User: The target is a DUF2867 domain-containing protein from Acinetobacter, possibly just one domain of it.

Target sequence: MPLNIKYLPVYTYKEEHHLNIKASPEQIMKAVLNYSANDDSLFRYAIALREFPKKLFYKEKRSEILFGLDHFTLLEQLDHQEVIWGLVGQFWKADYGLVNIPDGSSFLEFQHENHAKLTLYFSIQKIDEEYTCLTTETRVFCIDRKALLKFRPYWYLIRPVSGWIRRRLLLQIQKNIQNHI

Starting minibinder: SKQEEFEKELLELVKELLELVDKIRKEGLNEETFKELAEIYKKMEKLMDEVDDSIDDDDDDEFYFIFFFIAHSVRMITQILMFLYVLKKKRRR

Here is the predicted structure of the unmutated complex.
């Protein structure tokens, strides 16, 4: 059973992108696991933009604001084939209303109203001797009507940007492999 | 009604933002217009929280969809403009 189906079989929204990379599955998984938003200047600005209001309005200390995947929970990894992260919160809020999810079991069991669940999934499938397909997929499940009412308009606004960011992420991973980092 | 009150508050913030955008085009992004953007952002966040707290299972979905679509748009625009100001200041010598 693919990990995206295992952890979030029902979803409200899904976004998928892929890229064929001249590398082994092992090289790609290493690059995915070591990926940092700080490797891409555009991602640094996008994350800084997203986190900017917390610094300005909520008096959070600079050292407490994290960039990248730090809030995501690694749910499971299968060798060099699949890896999946999870996030739970009220993503339509400025502070995202993030819930602390310690592991995959807690992610599966979470069903509190007025929340959404998100998975960030990577699948690596060897095509031939030279090329491997890296697929990234984001799933979002709105647990109830209140969550859907607030998330749906937000999703329509961010979807074009989100898709562009996902494609750029794949290209940066390819670049990192080609530079042997 | 509550929804009519929320709608009136939303439209006032939209009007405030449109007037401020016009001011920014004429006078530029500066400390004064940055502070005005920050006020609109805070007012919109407060309004969104109040509306969120008032959502009832019996309420019409269409009002909330339109409300949050516009509210997210206003918040997003103000956030982008404030961030551009900060970037401009950081590149200053």
């Amino acid at each position: 059973m693919p990990l995206n189906i295992k952890y979030l079989p029902v979803y409200t929204y899904k976004e998928e992108h892929h890229l064929n990379i001249k590398a082994s599955p092992e090289q790609i998984m290493k690059a995915v696991l070591n990926y940092s938003a700080n490797d891409d200047s555009l991602f640094r600005y996008a994350i800084a933009l997203r986190e900017f209001p917390k610094k300005l309005f909520y008096k959070e200390k600079r050292s407490e604001i994290l960039f990248g995947l730090d809030h995501f929970t690694l749910l499971e990894q299968l060798d060099h084939q699949e890896v999946i992260w999870g996030l739970v919160g009220q993503f339509w809020k400025a502070d995202y209303g993030l819930v602390n999810i310690p592991d995959g079991s807690s992610f599966l069991e979470f069903q509190h109203e007025n929340h959404a669940k998100l998975t960030l999934y990577f699948s690596i499938q060897k095509i031939d001797e030279e090329y491997t397909c890296l697929t990234t997929e984001t799933r979002v499940f709105c647990i109830d009507r209140k969550a859907l009412l607030k998330f749906r308009p937000y999703w329509y606004l961010i979807r074009p940007v989100s898709g562009w960011i996902r494609r750029r992420l794949l290209l940066q991973i390819q670049k990192n492999i080609q530079n042997h980092i | 009604s509550k929804q009519e009150e929320f709608e009136k508050e939303l439209l006032e913030l939209v009007k405030e933002l449109l007037e401020l955008v016009d001011k920014i085009r004429k006078e530029g992004l500066n400390e004064e217009t940055f502070k005005e953007l920050a006020e609109i952002y805070k007012k919109m966040e407060k309004l969104m929280d109040e509306v969120d707290d008032s959502i009832d299972d019996d309420d019409d979905d269409e009002f909330y969809f339109i409300f949050f679509f516009i509210a997210h748009s206003v918040r997003m625009i103000t956030q982008i403009l404030m961030f551009l100001y900060v970037l401009k200041k950081k590149r200053r010598r």

What is the site like?

Expert: It is mostly helical, spanning target Y45 to Y58 and R145 to L157, with loop residues including W92, K93 and A94. Hydrophobic side chains mix with basic ones. All structures and binding outcomes here are computed predictions, not measurements.

User: Each trial edits the parent, the best binder so far. Might the F83L variant be expected to bind the target more poorly?

Expert: Yes, poorer binding is expected. F83, in the binder's third helix, rests against target Y45, A48, L49 and F52. Leucine keeps only L49, probably being too small to span this hydrophobic patch.

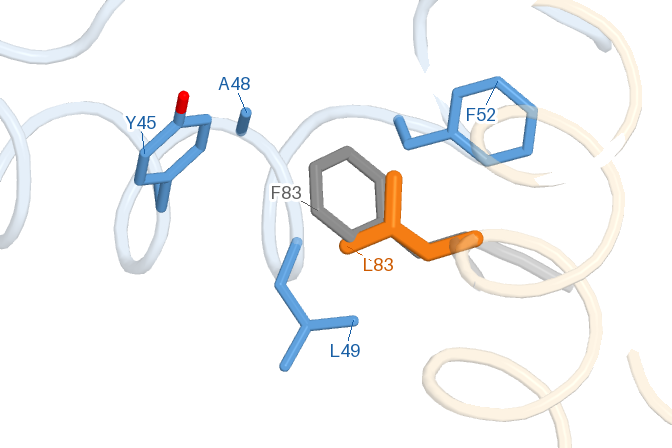
F83L beside target Y45, A48, L49 and F52, with the old side chain gray, the new one orange and target residues blue. The close-ups each come from a single predicted structure, whose polar contacts are dashed; the text follows the consensus of the predictions, so the two can differ.

User: Could Q79H give the binder a tighter hold?

Expert: No, the predicted hold stays similar. In helix 3, either residue hydrogen-bonds to the backbone of target L49 and touches L49 and P53, so histidine seems to do the same job. The parent stays.

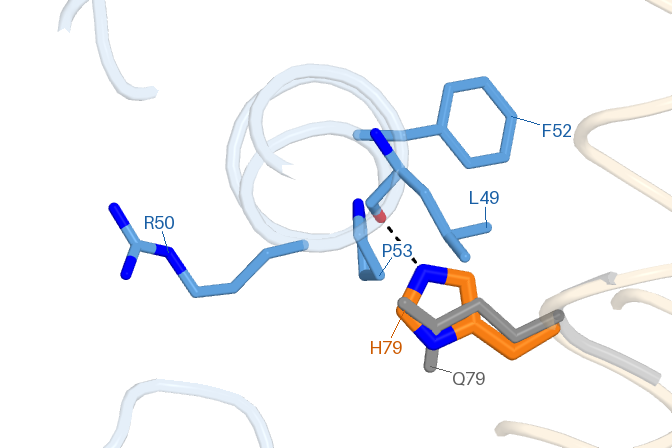
Q79H with target L49, R50, F52 and P53.

User: Would the A38S variant bind less well than the parent?

Expert: No, about as well in the model. Both small side chains lie against target F57 from helix 2, and the hydroxyl brings no evident benefit. Alanine remains.

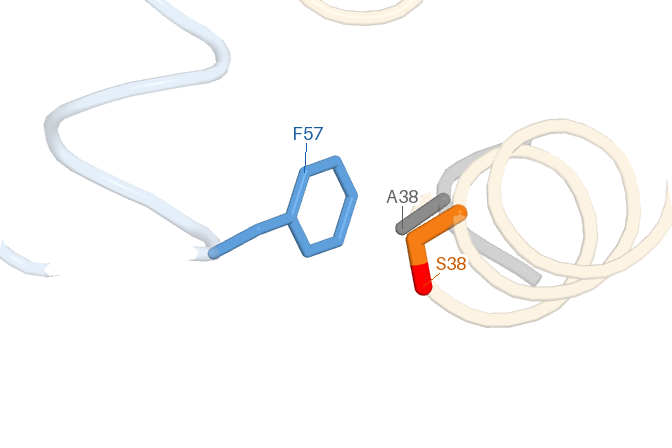
A38S next to target F57.

User: Quick question: does D57W make the binder bind better?

Expert: No, it is predicted to bind worse. The binder's loop residue D57 only grazes target R145. Tryptophan contacts R145 and K146 and hydrogen-bonds to the R145 backbone, but binder I55, D56 and Y64 lose contacts. Its bulk may unsettle these neighbours.

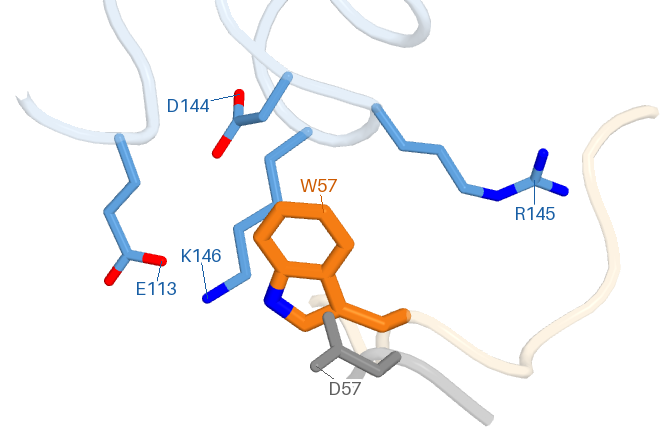
D57W with target E113, D144, R145 and K146.

User: Would the Y41F variant bind weaker than the parent, or stronger?

Expert: Stronger, the prediction says. This helix 2 ring keeps target P53 and F57 and adds A94. Shedding the hydroxyl plausibly suits those nonpolar surroundings. Y41F joins the parent.

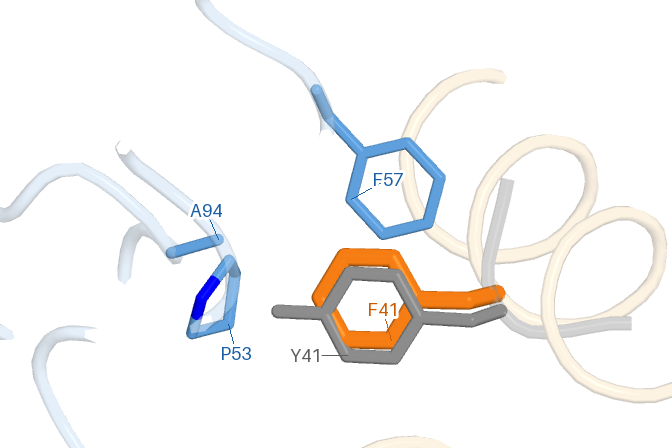
Y41F among target P53, F57 and A94.

User: Might R75E+F83H be expected to bind more poorly?

Expert: Yes, far poorer binding is expected. In helix 3, R75 donates a hydrogen bond to the backbone of target W92, whereas glutamate finds no lasting partner. H83 trades target A48 for Y45 and puts a polar ring beside L49 and F52. Binder H72 also loses its links to target K150 and P153. Either edit could be responsible.

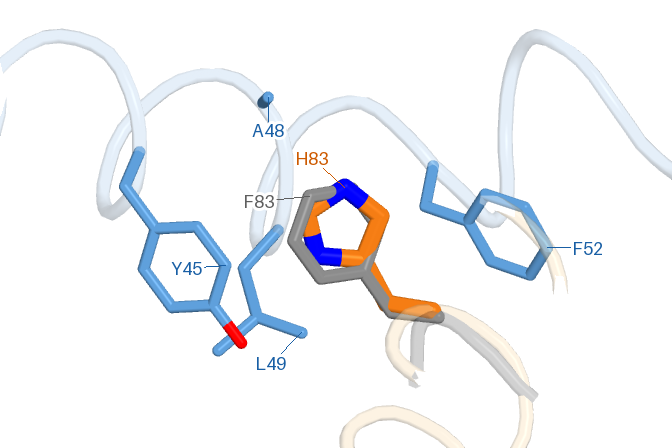
The F83H edit with target Y45, A48, L49 and F52.

User: Could K42Q tighten the hold?

Expert: No, the modelled hold is similar. Both side chains lean on target F57 from helix 2, suggesting that the charge matters little. The parent keeps lysine.

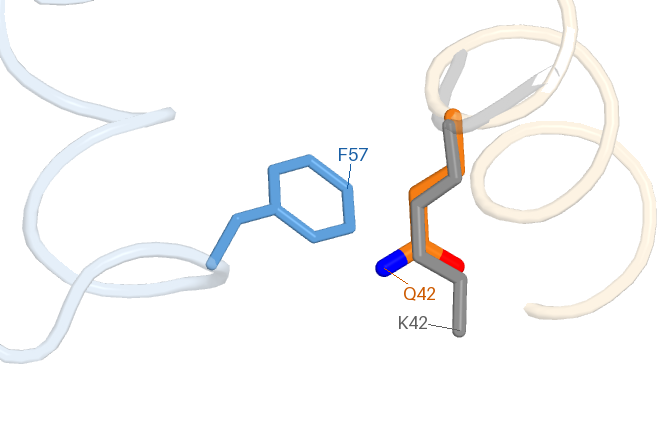
K42Q beside target F57.

User: Would Y64L bind less well than the parent?

Expert: Yes, less well, by prediction. Y64, early in helix 3, lies against target L149. Leucine merely brushes L149 and R145, apparently lacking the ring's reach.

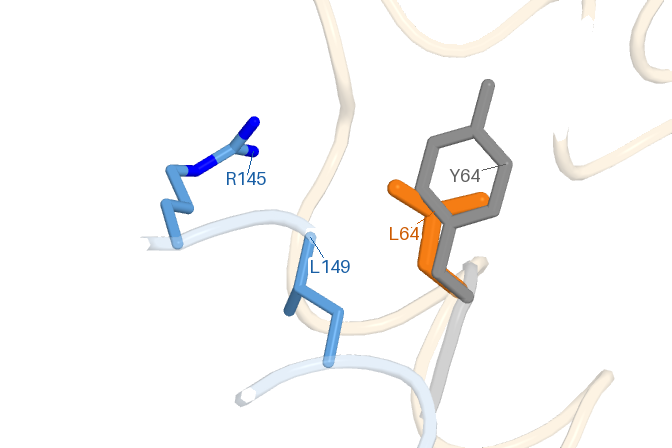
Y64L near target R145 and L149.

User: Does D57E+F65Y improve binding?

Expert: Yes, predicted binding goes up. Residue 57 still only skims target R145. In helix 3, F65 meets target R152, P153 and Y156, while tyrosine shifts to L149 and R152. This trial cannot apportion the credit, and both edits enter the parent.

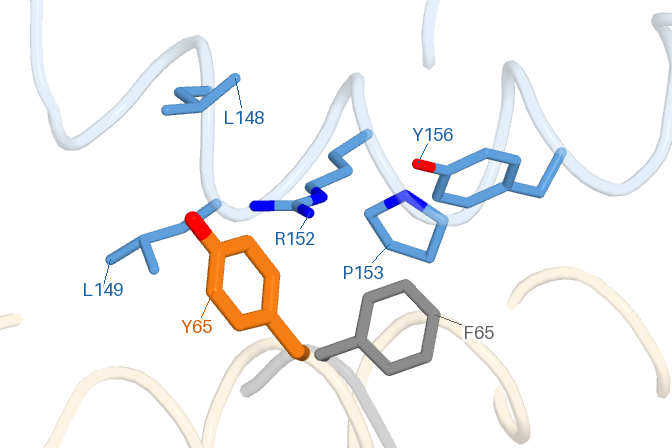
The F65Y edit with target L148, L149, R152, P153 and Y156.

User: Would Y64I+F83Y bind weaker than the parent, or stronger?

Expert: Much weaker, in the model. I64 still touches target L149, and Y83 keeps A48, L49 and F52 but loses Y45. Binder D52 swaps its salt bridge from target K146 to K93, and binder F41 leaves A94. A lost ring at 64 or a poorly accommodated hydroxyl at 83 might be the cause.

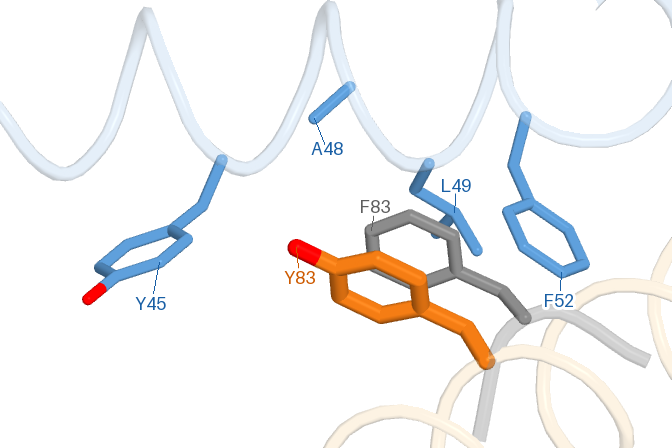
The F83Y edit with target Y45, A48, L49 and F52.

User: Might Y65F be expected to bind more poorly?

Expert: Yes, poorer binding is expected. Phenylalanine returns to target P153 and Y156, keeping R152 but giving up L149. Because binder E57 is still present, this isolates a benefit from tyrosine, perhaps through its position against L149.

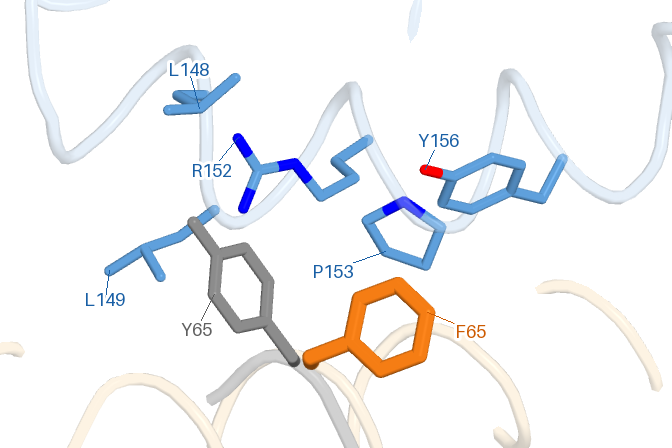
Y65F with target L148, L149, R152, P153 and Y156.

User: Could F68L give a tighter hold?

Expert: No, a far looser hold is predicted. F68, in helix 3, lies along target K150, while leucine touches P153 instead. Binder D52 also loses its salt bridge to target K146, though it gains other hydrogen bonds. A broad ring probably covers lysine's hydrocarbon stem better.

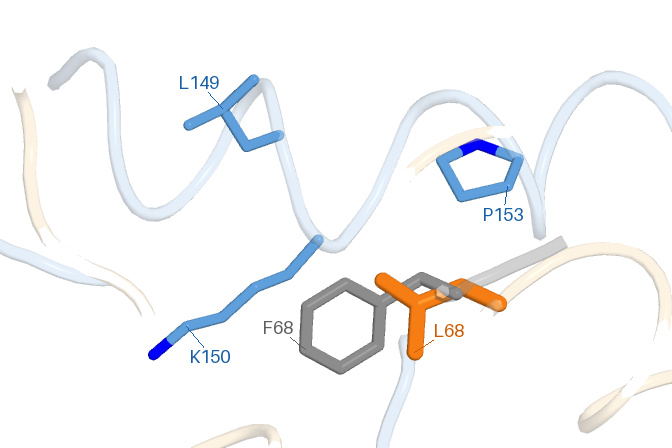
F68L with target L149, K150 and P153.

User: Would V86I bind less well than the parent?

Expert: No, it should bind about as well. Both residues touch target F52 from late in helix 3. Binder Q79 gains contact with F52 as binder F34 loses it, perhaps an even trade. Valine stays.

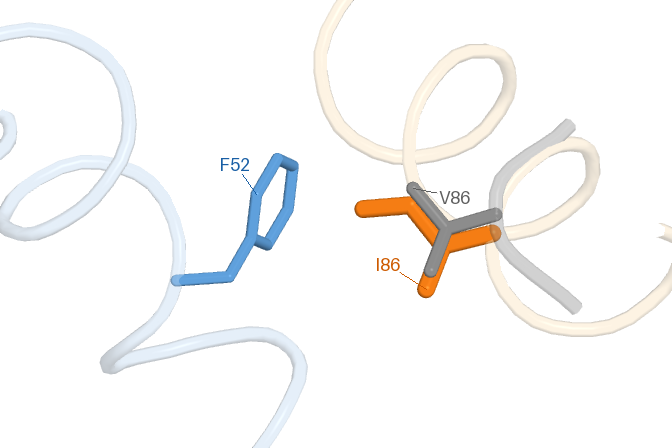
V86I against target F52.

User: Does H72Y make it bind better?

Expert: Yes, computed binding goes up. From the middle of helix 3, tyrosine retains histidine's contacts with target W92, P153 and Y154 and its hydrogen bond to the K150 backbone. It gives up L157 but settles against K150, while binder F68 gains P153. The larger ring may fill this space better. H72Y is carried forward.

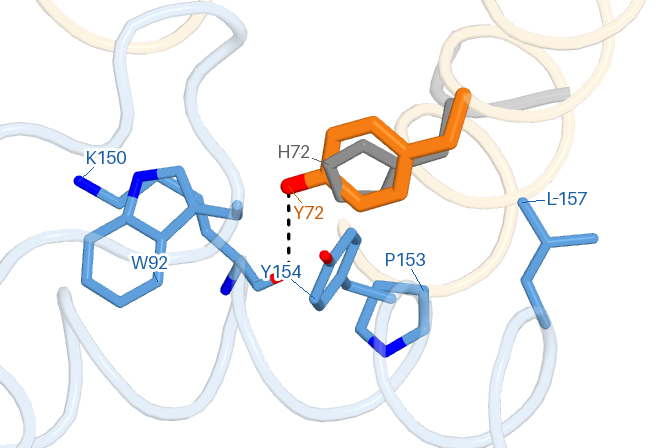
H72Y among target W92, K150, P153, Y154 and L157.

User: Would M76L bind weaker than the parent, or stronger?

Expert: Probably neither; the predictions are roughly equal. Either hydrophobic side chain meets target L157 from helix 3, so methionine stays.

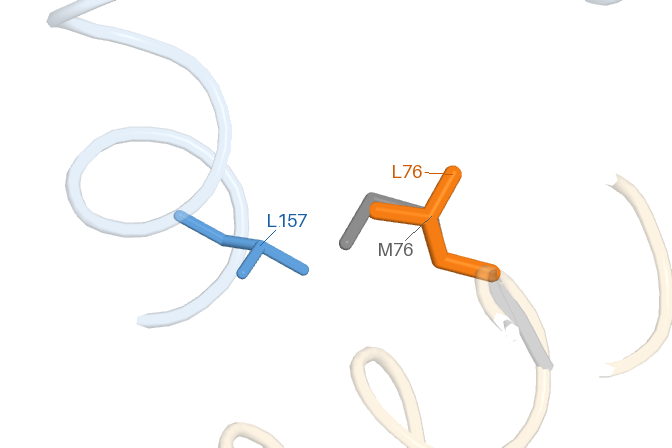
M76L beside target L157.

User: Which design is best overall?

Expert: The one carrying Y41F+D57E+F65Y+H72Y, predicted to bind far better than the start, with a confidently modelled interface.

Final sequence: SKQEEFEKELLELVKELLELVDKIRKEGLNEETFKELAEIFKKMEKLMDEVDDSIDEDDDDEFYYIFFFIAYSVRMITQILMFLYVLKKKRRR

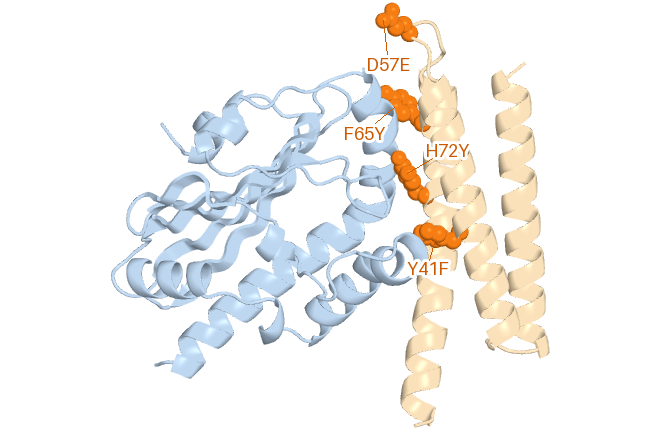
The whole final complex, with the target pale blue, the binder pale orange and side chains that differ from the start as orange spheres.

User: What does this target want from a binder?

Expert: The predictions favor aromatic rings along helix 3: Y64 and Y65 against target L149, F68 along K150, Y72 between W92 and P153, and F83 on the patch around L49 and F52. In helix 2, they prefer phenylalanine to tyrosine at 41, beside target P53 and F57.

Polar contacts accompany these rings. Binder D52 and D61 pair with target K150 and R145, and binder R75 hydrogen-bonds to the W92 backbone, though none is tested alone. Binder positions 38, 42, 76, 79 and 86 tolerate the modest swaps tried, without predicted gain.

The models argue against leucine at 64, 68 or 83 and tryptophan at 57. R75E+F83H and Y64I+F83Y are also best avoided, although the blame within each pair is unresolved.